Researcher: What kind of surface does this minibinder cover on its target, an SRPBCC family protein from Pseudomonadota?

The target sequence is: MTKAYYSAVLDHPLATVWSLVRDFNNYPAYIEGVTESVIEDDKRGDEVGAVRRFCYLHNWVRQRLVVHSDDEHSLTYSGLEPLPFPEAEGGDVPAPTDYKGTIQLMPVVDGNRTFIAWWVELETAPADADRWHAQFESWIPDWCGSLTRALARQSANQL

The 86-residue starting binder is: LSEEEKLEHKAQAEFVGELNDMLKEMIEQYNAATDPYEREVLLNRIRNSRATFAMYIKKFPDVDLSEQKAKLKEYEKQLKEIEKAL

The two are predicted to dock like this:
């Protein structure tokens, strides 16, 4: 089991951050590098069991929403397929499996801000564990940075 | 504790740790401030932050918050000295 974790304080109210994050189909709005996302069934993006298919860095990913709580401002998603990001040169390196990600928000009352924690868990070949740990330790901060920029754009467009 | 529960507890402990750091900074700003209005505003923020801390301690009864509680105890001592001087 390979794990990666990141947390930060965002200078935006909890409800504002959650409004972007709570929709499982909303990555194009706040994750730079996601060009398209669709829900593959008739479920909404806040409905457990919904399956999203999205394109990140030119690779298609399918994930199922497995936990969603507006009360706790948290969601958990699981990968339905091996991760489609081969990194080994010319190698037959197995893709990571059993991918799971969690976003948890908590209110920072002073200044009306938001604490975000975002972590992932996945199964990797033992030889590749450090590579995938490092990859997600780089990606999760980038995802939080993208979210911060999206929140800033949203604020600039509102009066 | 399952591996998922350990990560949830890590997030909760780090969140309470952020509240510690903010409280510490507010006390430092209060001690440095000379304007009576600024000091009054900071003191109210400090009092509100203490109440928020108490709420989250109760919300996370199974999380190891020993470090965060020890820091709060030190800040409470400083706050008692501030309030005595009022």
């Amino acid at each position: 089991m390979t794990k990666a974790y990141y947390s930060a304080v965002l200078d935006h109210p909890l409800a504002t951050v959650w409004s972007l994050v709570r929709d499982f189909n909303n990555y194009p709005a706040y994750i730079e590098g996601v060009t398209e996302s669709v829900i593959e069934d008739d479920k909404r993006g806040d409905e457990v069991g919904a399956v999203r298919r999205f394109c990140y860095l030119h690779n298609w990913v399918r994930q199922r929403l497995v936990v969603h709580s507006d009360d706790e401002h948290s969601l958990t998603y699981s990968g339905l397929e091996p991760l489609p990001f081969p990194e080994a040169e010319g190698g037959d390196v197995p893709a990571p499996t059993d991918y799971k990600g969690t976003i948890q928000l908590m209110p920072v009352v002073d200044g009306n801000r938001t604490f975000i924690a975002w972590w992932v868990e996945l199964e990797t070949a033992p030889a590749d564990a450090d590579r995938w740990h490092a990859q997600f330790e780089s990606w999760i901060p980038d995802w939080c940075g993208s979210l911060t920029r999206a929140l800033a754009r949203q604020s600039a467009n509102q009066l | 504790l399952s591996e998922e529960e350990k990560l949830e507890h890590k997030a909760q402990a780090e969140f309470v740790g952020e509240l510690n750091d903010m409280l510490k900074e507010m006390i430092e700003q209060y001690n440095a401030a000379t304007d009576p209005y600024e000091r009054e505003v900071l003191l109210n923020r400090i009092r509100n932050s203490r109440a928020t801390f108490a709420m989250y301690i109760k919300k996370f009864p199974d999380v190891d918050l020993s470090e965060q509680k020890a820091k709060l105890k030190e800040y409470e001592k400083q706050l008692k000295e501030i309030e005595k001087a009022l």

Modeller: It covers a face of beta strands, where the target's aromatic Tyr5, Phe115 and Trp119 lie among Val9, Met106, Pro107 and Val108. The binder's first helix makes most of the contacts, and its second forms a salt bridge to Asp110 in a target loop. All structures and effects discussed here are computed predictions, with no experimental test behind them.

Researcher: Each trial starts from the best design so far, the parent sequence. What does F15L do?

Modeller: Binder Phe15, in helix 1, rests against target Met106, Pro107 and Phe115. With leucine there, the design is predicted to bind far worse. No reliable pose emerges, perhaps because leucine cannot cover this hydrophobic patch as a broad ring does.

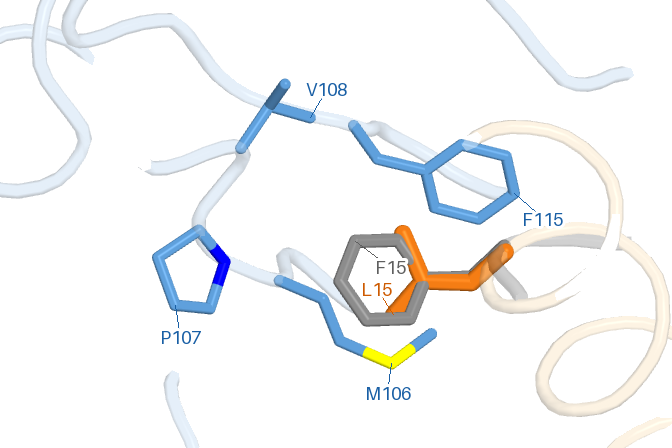
F15L overlaid on the parent pose, with the old side chain gray, the new one orange, and target Met106, Pro107 and Phe115 blue. These views use one predicted model apiece and draw its polar contacts as dashes; the text counts only contacts that most of the models share.

Researcher: And Q12Y+F15L?

Modeller: This pairs the same mutation with one at binder Gln12, a helix 1 residue that grazes target Met106. Predicted binding is again far worse, and the binder's placement is uncertain. Tyrosine does not make up for losing Phe15, though its effect alone is unknown.

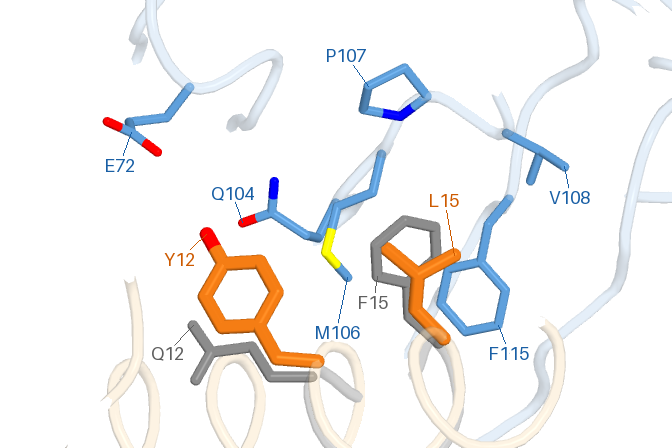
Q12Y+F15L overlaid near target Gln104, Met106, Pro107 and Phe115.

Researcher: What about L7M+R45L?

Modeller: Binder Leu7, in helix 1, contacts target Trp119 and Glu121, while Arg45 in helix 2 makes the salt bridge to target Asp110. The pair is predicted to bind far worse, with no dependable pose. Leucine cannot keep that charge pairing, and methionine may fit less snugly, but the two effects cannot be separated.

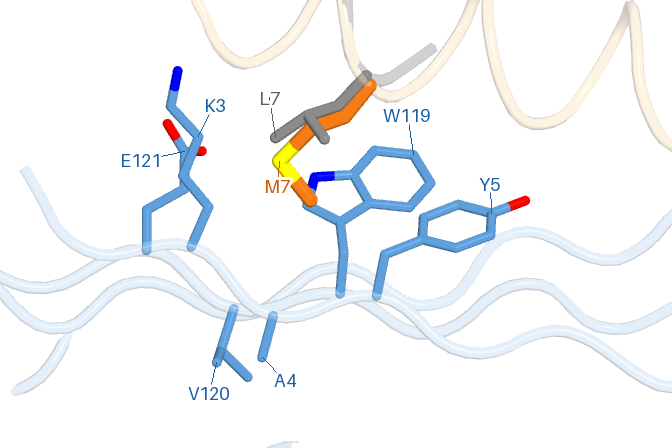
L7M overlaid near target Lys3, Trp119 and Glu121.

Researcher: How does M26K+Y56I fare?

Modeller: Met26 in binder helix 1 lies against target Asp110, and Tyr56 in binder helix 2 against target Pro107. The prediction is much worse binding, without a settled complex. Losing the ring against proline could be responsible, as could the added charge.

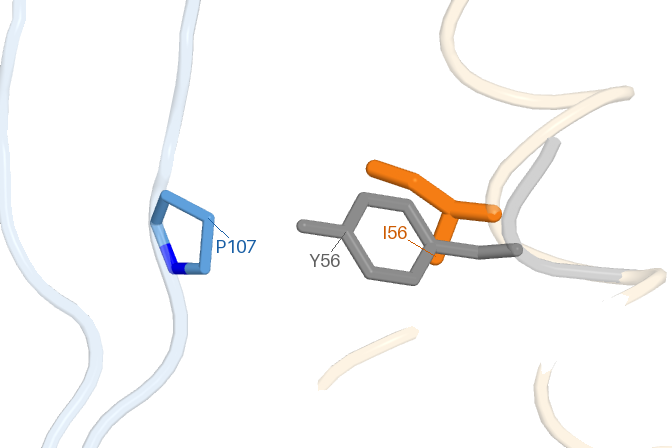
Y56I overlaid beside target Pro107.

Researcher: What happens with T52I?

Modeller: Binder Thr52, in helix 2, only brushes target Val109. The variant is predicted to bind far worse and cannot be placed reliably. So light a contact does not explain so large a loss.

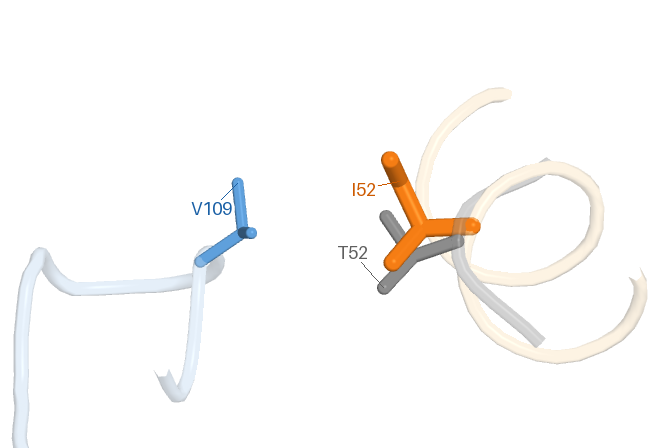
T52I overlaid beside target Val109.

Researcher: And M26L?

Modeller: This replaces the binder methionine lying against target Asp110. It is predicted to bind better and becomes the parent sequence. Leu26 only skims Asp110, binder Glu14 gains contact with target Phe115, and binder Met22 eases away from target Val9 and Arg113. Leucine may let helix 1 settle differently, since the gain does not appear to come from its own contact.

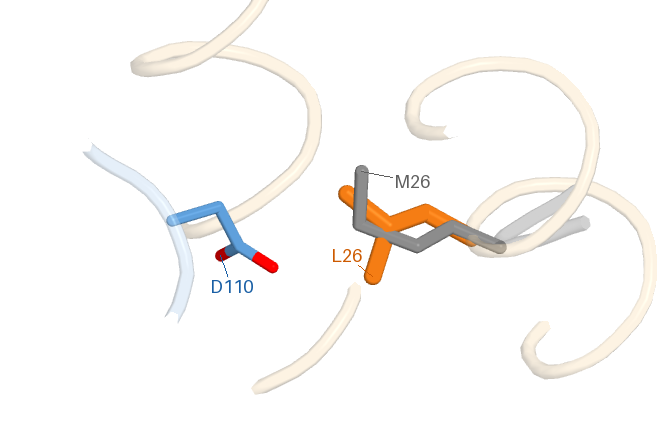
M26L beside target Asp110.

Researcher: What does M22P+S49K do to that parent?

Modeller: Binder Met22, in helix 1, now lightly touches target Val108, Asp110 and Arg113, and binder Ser49, in helix 2, just reaches Asp110. Far worse binding is predicted, with no trustworthy pose. Proline lacks the backbone hydrogen that a helix uses for bonding, making it the likelier cause, but the lysine may contribute.

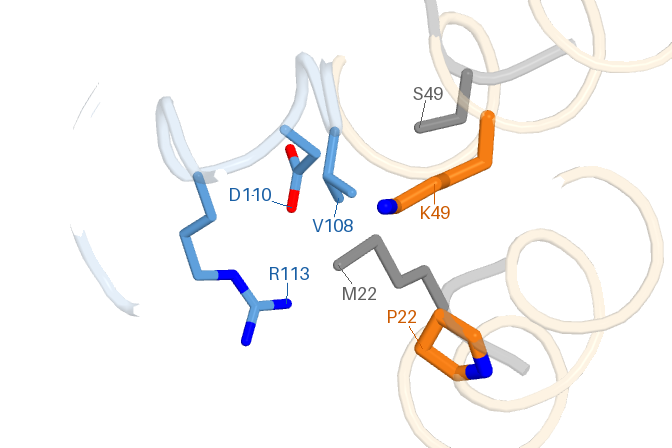
M22P+S49K overlaid near target Val108, Asp110 and Arg113.

Researcher: How about F60L?

Modeller: Phe60 sits in a binder loop, in glancing contact with target Met106. This variant is predicted to bind worse, so phenylalanine stays. Leu60 has no lasting contact with the target, although binder Met22 regains its packing against target Val9 and Arg113. The larger ring may help shield the edge of the hydrophobic patch or support its own loop.

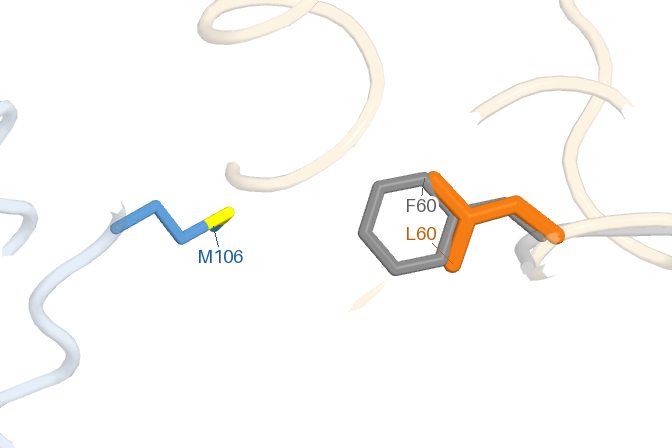
F60L near target Met106.

Researcher: And F53T?

Modeller: Binder Phe53, in helix 2, makes no consistent contact with the target. With threonine, the design is predicted to bind better, and F53T joins M26L in the parent sequence. Thr53 also stays off the target, while binder Met22 gains packing against target Arg113. An indirect effect on how the helices sit together is plausible, but the contacts do not establish it.

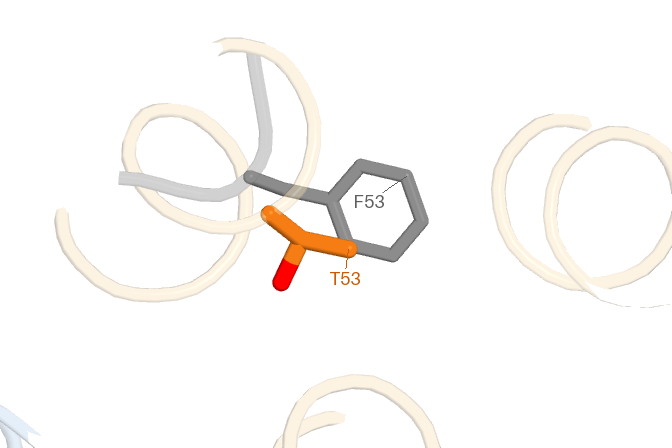
F53T, with no target residue close enough to be drawn.

Researcher: What comes of E14R?

Modeller: Binder Glu14, in helix 1, lies against target Tyr5 and Phe115, and in the starting design it hydrogen-bonds to target Tyr5 and Ser7. The arginine variant is predicted to bind far worse and finds no convincing pose. Its greater length or reversed charge may be a poor match for this spot on the strands.

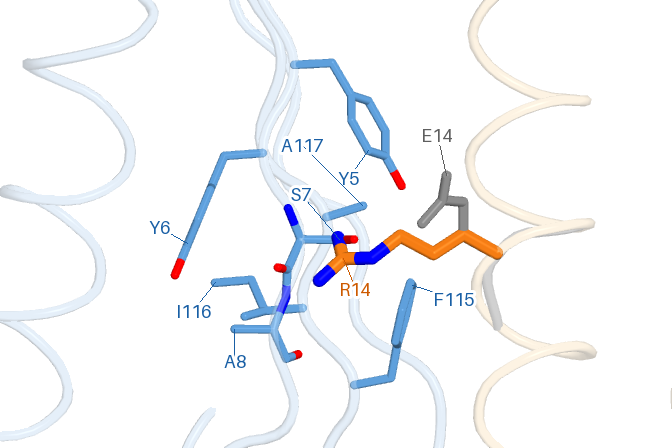
E14R overlaid near target Tyr5, Ser7 and Phe115.

Researcher: What does F15L do in the current parent sequence?

Modeller: Binder Phe15 still covers target Met106, Pro107 and Phe115. Once more, predicted binding is far worse and the pose is unresolved. The need for the ring seems to persist despite the changes at binder positions 26 and 53.

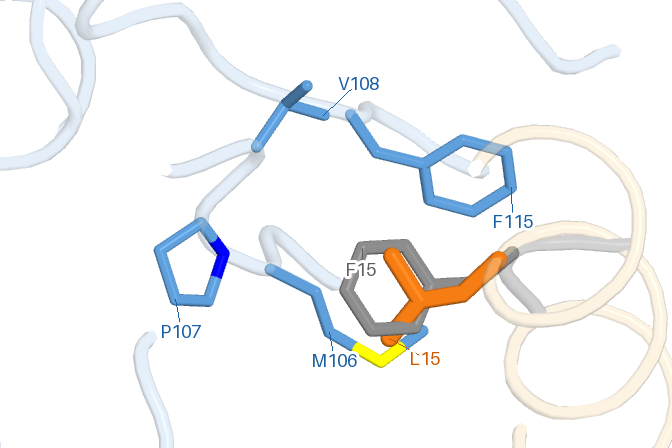
F15L overlaid near target Met106, Pro107, Val108 and Phe115.

Researcher: And K10L+A11W?

Modeller: Both sit in binder helix 1, where Lys10 touches target Tyr5 and Ala11 touches target Tyr5 and Trp119. The pair is predicted to bind better, and both mutations enter the parent sequence. Leu10 keeps the Tyr5 contact. Trp11 keeps alanine's partners and also reaches target Gln104, Met106 and Ala117. Elsewhere, binder Tyr56 shifts from target Pro107 to Met106, and binder Glu8 leaves target Trp119. The large indole probably fills space that alanine leaves open, though this trial cannot divide the credit between the mutations.

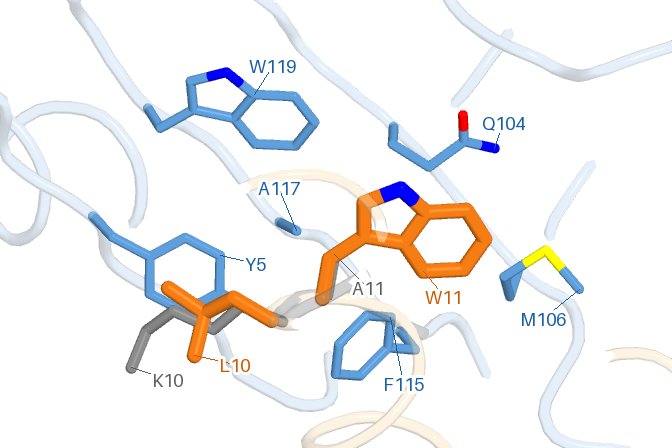
K10L+A11W with target Tyr5, Gln104, Met106, Ala117 and Trp119.

Researcher: What about L10Y?

Modeller: Binder Leu10 leans on target Tyr5. The variant is predicted to bind about as well as the parent, which keeps leucine. Tyr10 touches the same residue, while binder Glu3 and Leu7 lose packing against target Lys3, and binder Trp11 loses target Ala117. A ring here apparently offers no net advantage.

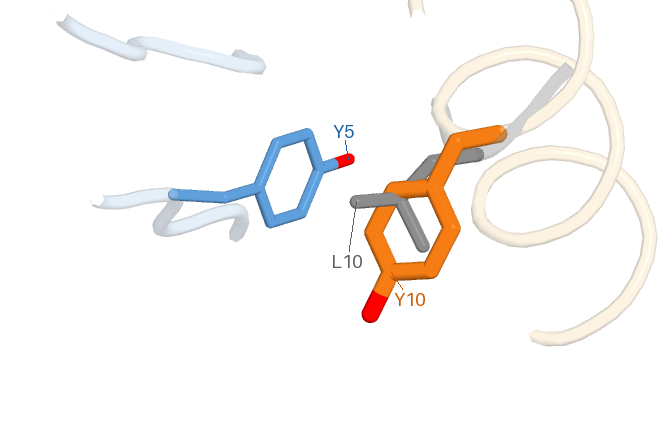
L10Y beside target Tyr5.

Researcher: How does W11H compare?

Modeller: Binder Trp11 spans target Tyr5, Gln104, Met106, Ala117 and Trp119. With histidine, the design is predicted to bind far worse and has no well-defined placement. Size alone seems an incomplete reason, because earlier designs dock with alanine here. Histidine may put polar atoms into a largely hydrophobic site without providing tryptophan's coverage.

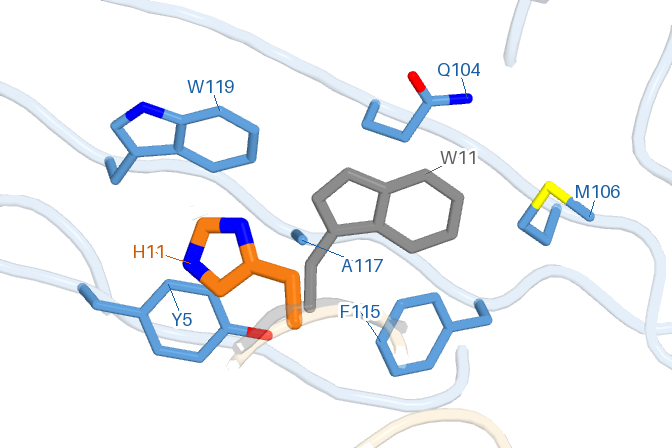
W11H overlaid near target Tyr5, Met106, Ala117 and Trp119.

Researcher: And F15M?

Modeller: In this parent, binder Phe15 presses against target Met106 and Phe115. Methionine makes predicted binding far worse, leaving no reliable complex to inspect. Like leucine, it is hydrophobic but has no ring, which suggests that a flat aromatic shape matters here.

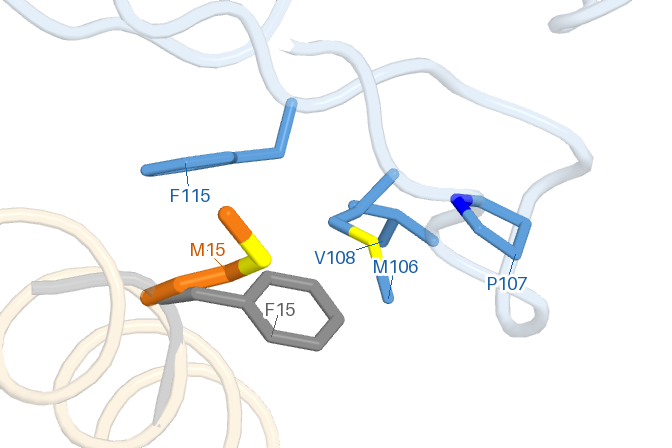
F15M overlaid near target Met106, Pro107 and Phe115.

Researcher: What does Q68E do?

Modeller: Binder Gln68 lies in helix 3 and has no regular partner on the target. Predicted binding is essentially unchanged, so the parent sequence stays. Glu68 finds no partner either, and binder Leu7 loses contact with target Lys3. The new charge is probably too far from the interface to matter.

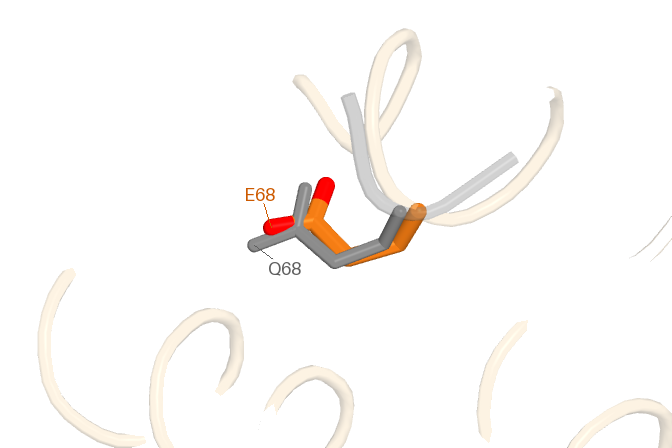
Q68E, with no target residue close enough to be drawn.

Researcher: Which design ranks highest overall?

Modeller: The one carrying K10L+A11W+M26L+F53T. It is predicted to bind far better than the starting binder, and its interface is modelled with confidence.

Its sequence is: LSEEEKLEHLWQAEFVGELNDMLKELIEQYNAATDPYEREVLLNRIRNSRATTAMYIKKFPDVDLSEQKAKLKEYEKQLKEIEKAL

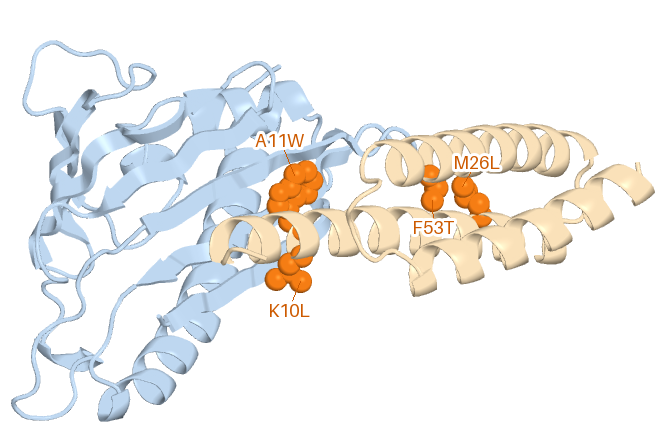
The whole final complex, with the target pale blue, the binder pale orange, and side chains that differ from the start as orange spheres.

Researcher: So what does this target want from a binder?

Modeller: The predictions favor a helix that lays large aromatic side chains across the strands: binder Trp11 reaching from target Tyr5 and Trp119 to Met106, and binder Phe15 on target Met106 and Phe115. Beside them, binder Leu7 covers target Trp119, and either leucine or tyrosine at binder position 10 suits target Tyr5. Binder Glu14 and Glu18 lie against target Phe115, while binder Met22 and Tyr56 meet target Val108 and Met106, respectively. Salt bridges flank the patch, from binder Glu3 to target Lys3 and from binder Arg45 to target Asp110. Among binder positions with little or no direct contact, the predictions prefer leucine at 26, threonine at 53 and phenylalanine at 60.

In the binder, they disfavor leucine or methionine at 15, histidine at 11, arginine at 14 and isoleucine at 52. Proline within helix 1 and the loss of Arg45 or Tyr56 also look risky, though that evidence comes only from paired mutations.